The target is a DprA winged helix domain-containing protein from Flavobacteriia.

Target sequence: MLNPNLTAQEQSVLKAVQAEHLTSFEILKKVEDVSMILSLYNILDQLNNKGVIKSYMKQDLKYHYAA

Starting nanobody, numbered sequentially along its chain: QVQLQESGGGLVQPGSSLRLSCAASGFDFGSDYMHWVRQAPGKGPEWVSIIFVVGGETNYATSVKGRFSISRDNPSKTLYLQMNSLRPEDSAVYYCARDLYGRGGGGGGGKYFDYRGQGTQVTVSS

Folding the sequences together gives this model.
């Protein structure tokens, strides 16, 4: 189900982490419409605040996944 | 104790090059993502570049892409920023910073960088 309150870039990031748990670097490589890591950090933080994604630490890396 | 010390700034003409250095100590430098961030007078911090750990991959702000190059030397615990084709709008205090988001458990609420140094001033005269 699409979330109508998400930007196009937020939807692209969400779609990437629905398939597998990814680090910010892996997401940056997969998502073509987000080209800068800072933009991606802002998107991930917003998606997390909206409860749409969650994260965990594994070997000192943060992994993101769809809630 | 984490320490970061920036150096290599100066006063240069437009079109010039400079290489900034950042000496790190007190943490496992080779395991951290590192950033350069700059701040011009009266403005908020502006992200410039990141260098990741695996593969030495890098990423740049649109305003500096193609002109700036971030690099690191893990044995000497030193981060670098090669700045070419400098413009007056590049004038700022430049800081290196540890990443707080991709590697650490922190970083929520827009706090993505851990600054510890006093920065190094770059001034490009018009």
């Amino acid at each position: 189900m699409l979330n109508p309150n998400l930007t196009a870039q937020e939807q692209s990031v969400l779609k990437a982490v629905q398939a597998e748990h990814l680090t910010s670097f892996e997401i940056l490589k997969k998502v073509e419409d987000v080209s800068m890591i800072l933009s991606l950090y802002n998107i991930l933080d917003q998606l997390n605040n909206k409860g749409v994604i969650k994260s965990y630490m594994k070997q000192d890396l943060k992994y993101h996944y769809a809630a | 104790q984490v320490q970061l010390q920036e150096s290599g700034g100066g006063l240069v003409q437009p079109g010039s090059s400079l290489r900034l250095s950042c000496a790190a100590s007190g943490f496992d430098f080779g395991s951290d993502y590192m950033h350069w961030v700059r701040q011009a007078p009266g403005k908020g911090p502006e992200w410039v570049s990141i260098i990741f750990v695996v593969g030495g991959e890098t990423n740049y702000a649109t305003s500096v892409k193609g002109r700036f190059s971030i690099s690191r030397d893990n044995p000497s615990k030193t981060l670098y920023l090669q700045m070419n084709s400098l413009r007056p709008e590049d004038s700022a205090v430049y800081y290196c910073a540890r990443d707080l988001y991709g590697r650490g458990g922190g970083g929520g609420g827009g706090k993505y960088f851990d600054y510890r140094g006093q920065g190094t001033q770059v001034t490009v005269s018009s």

All structures and binding outcomes here are computational predictions, not measurements.

## Step 1: Adjacent glycines

What does G108N/G109A do in the binder's glycine-rich CDR3 loop? Its predicted effect is neutral, so the starting design remains the running best. G108 grazes the target's D45 and the G109 backbone hydrogen-bonds to it, while neither replacement keeps a steady contact. That hydrogen bond appears dispensable.

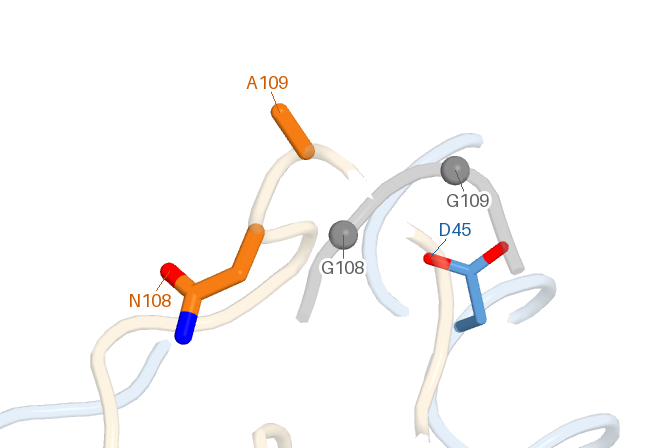
G108N/G109A beside the target's D45, with old side chains in gray, new ones in orange and target residues in blue. Throughout, dashed lines are the polar contacts of just the one model drawn; the text follows the consensus of the predictions, so the two can differ.

## Step 2: Valine and tyrosine

Does it help to shorten a CDR2 residue and enlarge one in CDR3 with I50V/G105Y? Predicted binding is about the same, and neither swap is kept. Valine covers the target's I37 as isoleucine does, so either hydrophobic side chain seems adequate. Y105 finds no lasting partner where glycine brushes the target's M57.

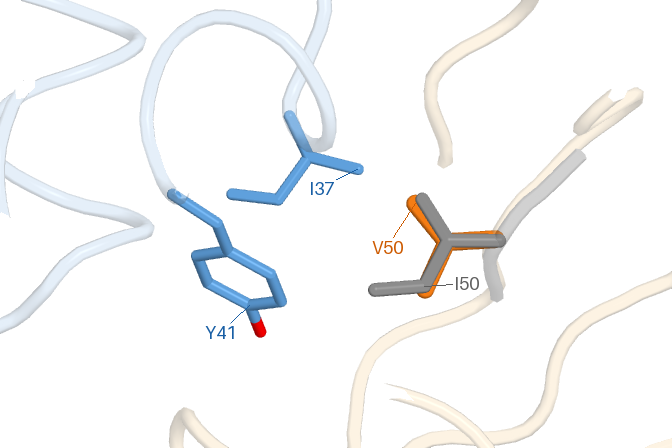
I50V with the target's I37 and Y41.

## Step 3: Aromatics in CDR2 and CDR3

How does the binder respond to F52W/Y101L? The pair is predicted to diminish binding sharply and is dropped. In the running best, F52 lies against the target's F25 and I37, while Y101 rests on its Y41, L44 and H64. The variant cannot be placed reliably, so its contacts cannot tell us which swap is responsible.

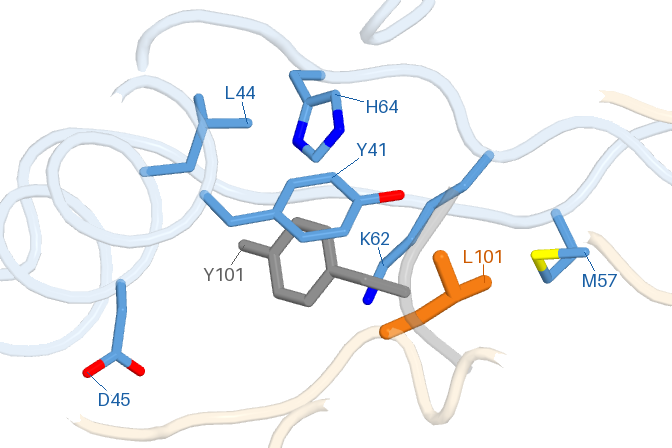
Y101L among the target's Y41, L44, D45, K62 and H64.

## Step 4: A shift in charge

What if Y33E/R103G makes CDR1 and CDR3 more negative? The predicted effect is neutral, and the running best stands. E33 loses tyrosine's faint contacts, and G103 gives up arginine's hold on the target's D60 and L61. A new salt bridge from the binder's K111 to the target's D45 may compensate.

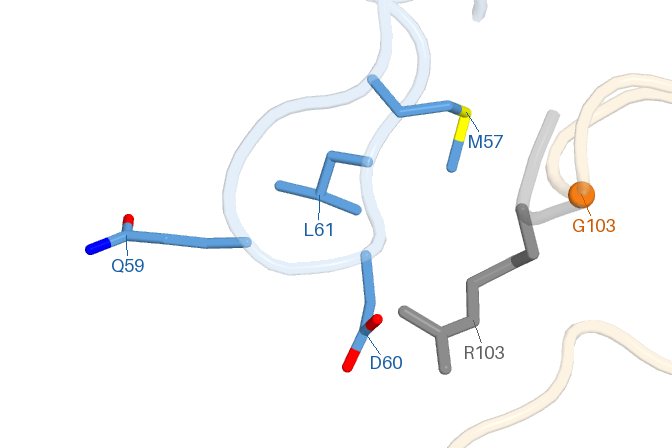
R103G near the target's M57, Q59, D60 and L61.

## Step 5: Moving bulk along CDR3

Does Y101I/G104W suit the loop? It is predicted to diminish binding and is set aside. I101 still meets the target's Y41 but loses tyrosine's contacts with L44, D45, K62 and H64. W104, like the glycine it replaces, only skims the surface. The missing tyrosine is the likelier cause, though the swaps are not separated.

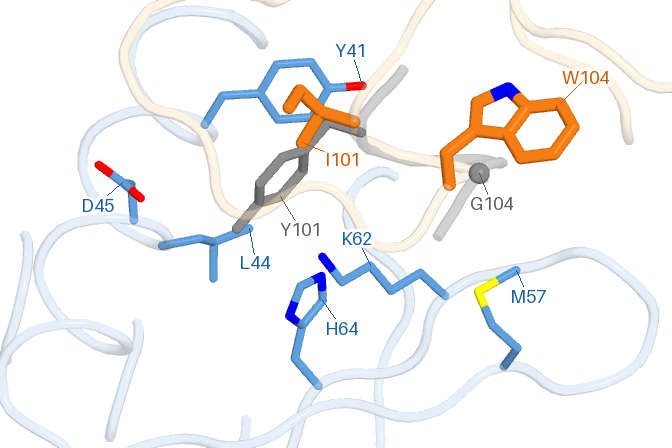
Y101I/G104W with the target's Y41, L44, D45, M57, K62 and H64.

## Step 6: Extra rings in CDR3

What comes of D99F/G104Y? The predicted effect is strongly negative, and the pair is discarded. The binder's D99 normally hydrogen-bonds to the target's Y41, which a phenylalanine side chain cannot do, while G104 makes only glancing contacts. Losing that bond may matter, but the variant's modelled placement is too uncertain to say.

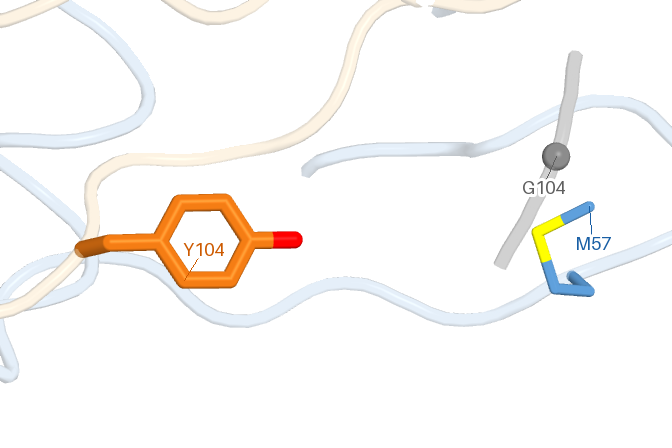
G104Y near the target's M57, with the variant laid onto the earlier design's pose.

## Step 7: Modest swaps in CDR1 and CDR2

Does D32N/V53A make a difference? Predicted binding is essentially unchanged, and the starting design stays. Neither position steadily touches the target before or after, which may be why removing a charge and trimming a side chain matter so little.

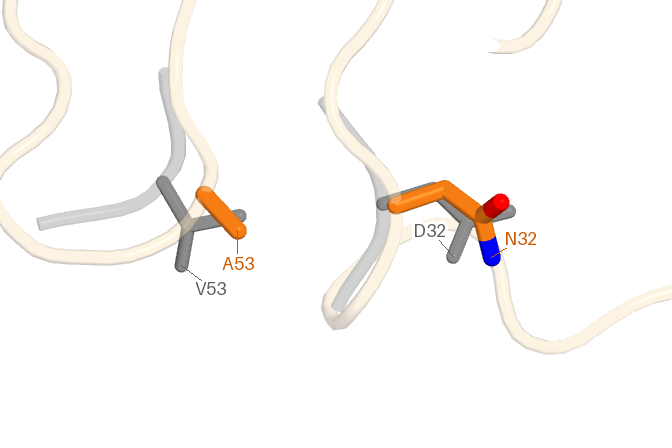
D32N/V53A, with no target residue close enough to be drawn.

## Step 8: Arginine at 104

What happens when CDR3 takes G104R alone? The swap is predicted to boost binding and joins the running best. The contacts do not readily explain this: glycine brushes the target's M57, D60 and K62, and arginine has no steady partner. Elsewhere, the binder's F52 gains the target's L28, while its G102 loses a hydrogen bond to the target's Y41.

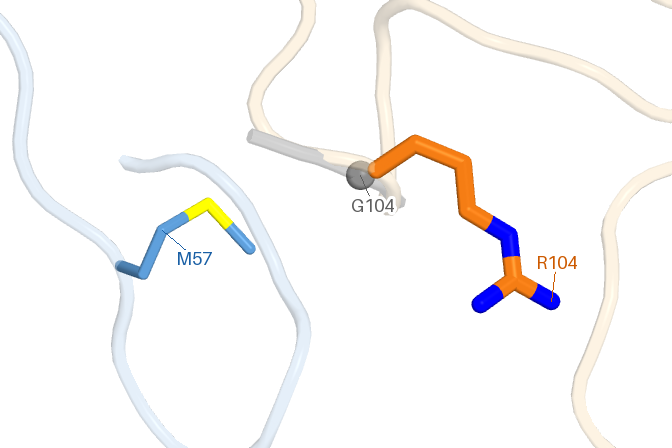
G104R beside the target's M57.

## Step 9: Smaller residues in CDR1 and CDR2

How does Y33A/F52T fare? The predicted effect is positive, and both swaps are carried forward with R104. A33 sheds tyrosine's light contacts, and T52 keeps the target's F25 but releases L28 and I37. The binder's I50 and N59 now reach F25 too. Less bulk may let these neighbors settle against that helix residue, though neither swap can be credited alone.

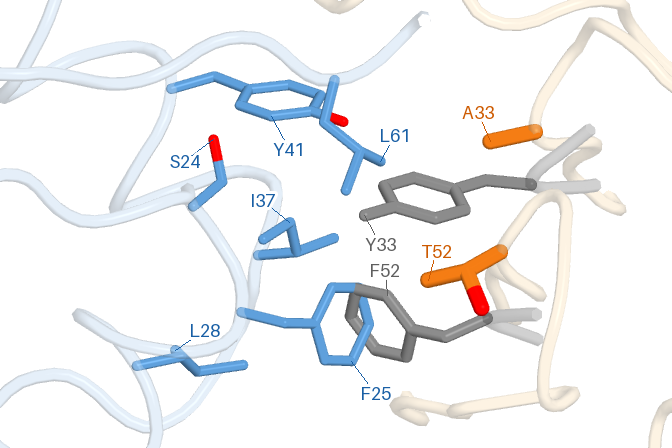
Y33A/F52T with the target's S24, F25, L28, I37, Y41 and L61.

## Step 10: Larger residues at 52 and 102

What does T52W/G102L bring to CDR2 and CDR3? It is predicted to diminish binding greatly and is not kept. W52 retains the target's F25 and adds L61, but L102, like glycine, makes only fleeting contacts. Hydrogen bonds from the binder's Y101 and G108 to the target's H64 and D45, respectively, disappear, suggesting that the added bulk disturbs CDR3.

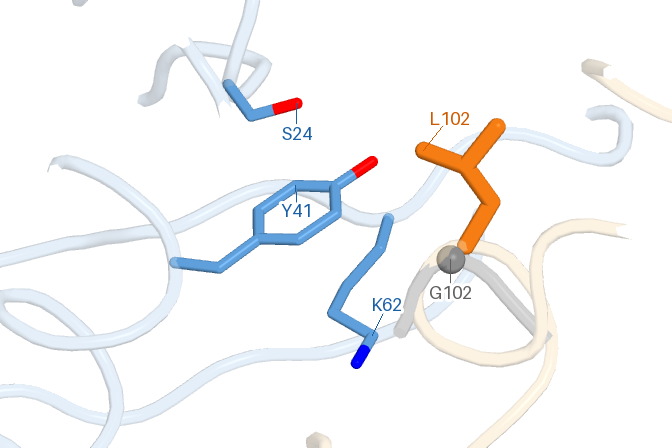
G102L near the target's S24, Y41 and K62.

## Step 11: Tryptophan at 52

What does T52W do by itself? Its predicted effect is negative, so threonine stays. The larger side chain reaches the target's I37 as well as F25, but the binder's I50 and N59 lose F25, and its E57 loses a salt bridge to the target's K29. Tryptophan seems to gain contact at its CDR2 neighbors' expense.

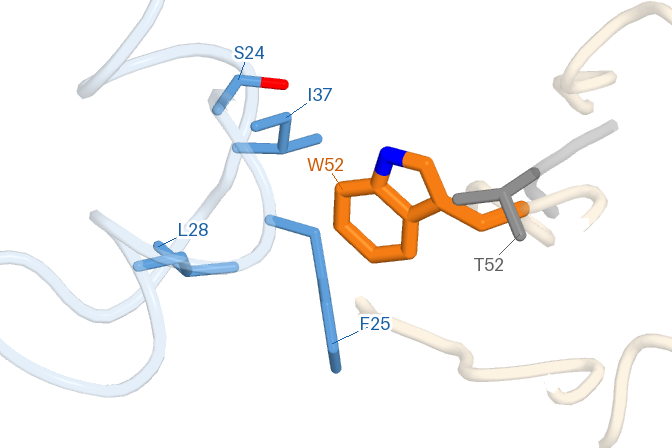
T52W with the target's S24, F25, L28 and I37.

## Step 12: Leucine at 102

And G102L by itself? This swap is predicted to diminish binding, though less than the pair in step 10, and is dropped. Leucine replaces glycine's light touch with packing against the target's Y41 and a backbone hydrogen bond to K62. However, the binder's Y101 loses its bond to the target's H64, so glycine's flexibility may help position that tyrosine.

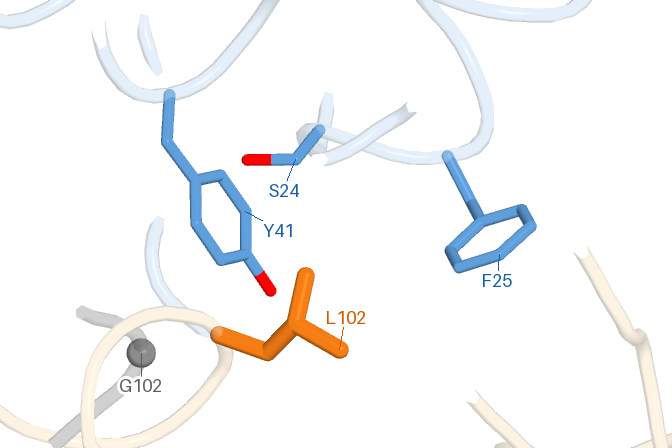
G102L beside the target's S24, F25 and Y41.

## Step 13: Valine and serine in CDR3

Where does Y101V/G108S lead? The predicted effect is negative, leaving the running best unchanged. S108 adds a side-chain hydrogen bond to the target's D45. V101 keeps the target's Y41 but loses L44 and the bond to H64. Serine's gain apparently cannot cover for tyrosine's missing reach and hydroxyl.

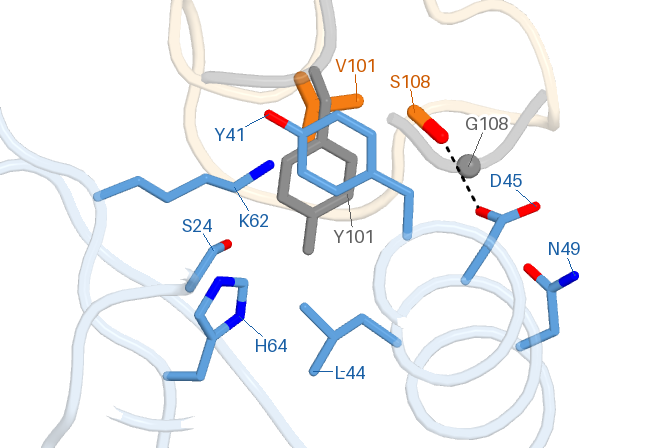
Y101V/G108S with the target's Y41, L44, D45, N49, K62 and H64.

## Step 14: Branched side chains

Does T52I/G102V suit these positions? The pair is predicted to diminish binding and is left behind. I52 touches the target's F25 just as threonine does, and V102 gains a backbone bond to the target's K62. As with leucine at 102, the binder's Y101 loses its bond to the target's H64, again hinting that glycine fits best.

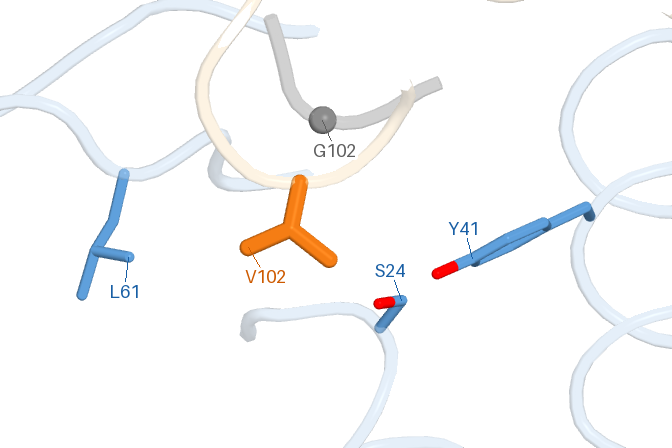
G102V near the target's S24, Y41 and L61.

## Step 15: Aromatics at 52 and 108

What about T52W/G108Y? It is predicted to boost binding, and both swaps enter the running best. G108 offers only a backbone hydrogen bond to the target's D45. Y108 keeps that bond and lays its ring against the target's helix residues L44 and N48 and strand residues I53, K54, S55 and H64, hydrogen-bonding to H64 and the K54 backbone.

W52 extends from the target's F25 to L28 and I37. Since T52W alone is unfavorable, the gain probably comes from Y108, whose ring and hydroxyl suit this partly hydrophobic, partly polar patch.

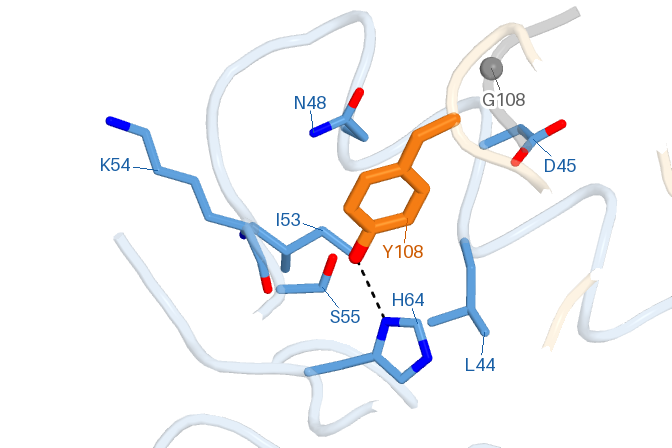
G108Y among the target's L44, D45, N48, I53, K54, S55 and H64.

## Step 16: Exchanging CDR3 tyrosines

How does Y108R/Y112W compare? The predicted effect is negative, and both tyrosines stay. R108 leaves the patch between helix and strands and merely grazes the target's D45. W112 still covers the target's L38 and Y41 but lacks tyrosine's hydrogen bonds to N42 and D45. Either loss could contribute.

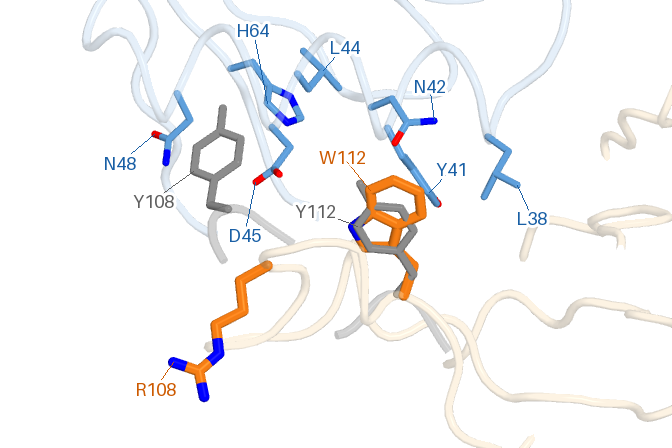
Y108R/Y112W with the target's L38, Y41, N42, L44, D45, N48 and H64.

## Step 17: Valine and glutamate in CDR3

What follows from R104V/Y108E? The swaps are predicted to diminish binding severely and are rejected. V104 preserves the contact that arginine now makes with the target's M57, which points to position 108. Glutamate loses tyrosine's packing and hydrogen bonds, and its charge may be repelled by the target's nearby D45.

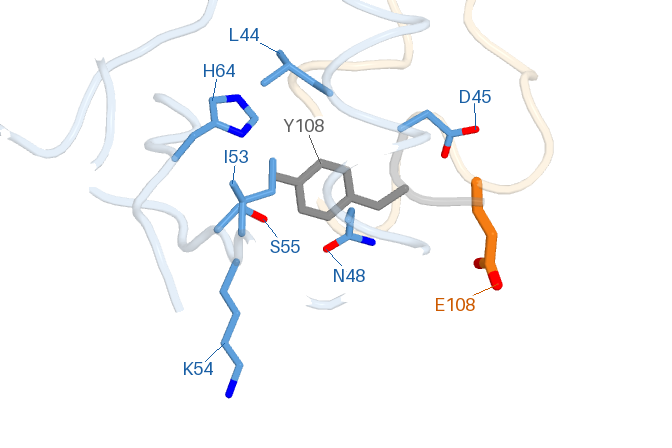
Y108E with the target's L44, D45, N48, I53, K54, S55 and H64.

## Step 18: Lysine and valine in CDR3

What is the effect of G107K/Y108V? The predicted effect is strongly negative, so the running best holds. K107 turns glycine's faint contact with the target's D45 into a salt bridge, but V108 keeps none of tyrosine's contacts. Valine is probably too short for the patch, and the new charge pair does not appear to compensate.

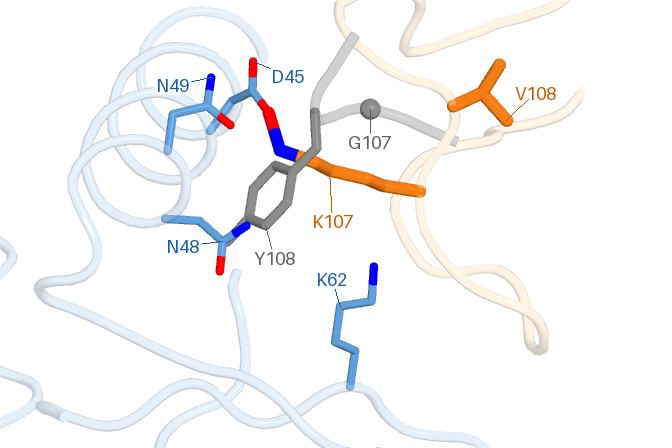
G107K/Y108V near the target's D45, N48, N49 and K62, with the old binder laid onto the new pose.

## What the predictions favor

The best design overall carries Y33A/F52W/G104R/G108Y, which together are predicted to boost binding greatly over the start.

Its sequence: QVQLQESGGGLVQPGSSLRLSCAASGFDFGSDAMHWVRQAPGKGPEWVSIIWVVGGETNYATSVKGRFSISRDNPSKTLYLQMNSLRPEDSAVYYCARDLYGRRGGGYGGKYFDYRGQGTQVTVSS

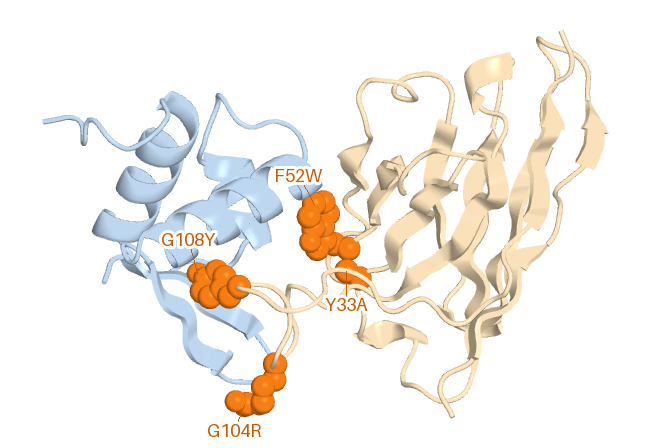
The whole final complex, with the target in pale blue, the binder in pale orange and side chains that differ from the start as orange spheres.

The predictions favor CDR3 tyrosines around the target helix bearing Y41 and D45, probably because they can both pack and hydrogen-bond. The binder's Y108 spans that helix and the neighboring strands, its Y101 covers the target's Y41, L44 and D45, and its Y112 bonds to the target's N42 and D45. Every variant replacing one of them has weaker predicted binding, although each includes a second swap. The same caveat applies to the binder's D99, a polar partner for the target's Y41.

The target's hydrophobic F25, L28, M36, I37 and L38 are met by the binder's framework W47 and its I50, W52 and F113, with its N59 bonding to the target backbone. Position 50 appears to accept valine. Position 52 depends on context, since threonine and tryptophan each appear in a favorable pair, while threonine wins their direct comparison. Arginine is favored over glycine at 104 for unclear reasons.

The predictions argue against leucine or valine in place of the binder's G102, aliphatic residues at 101, and charged residues or valine at 108. An added salt bridge or hydrogen bond to the target's D45 is not expected to repay the loss of a well-seated tyrosine.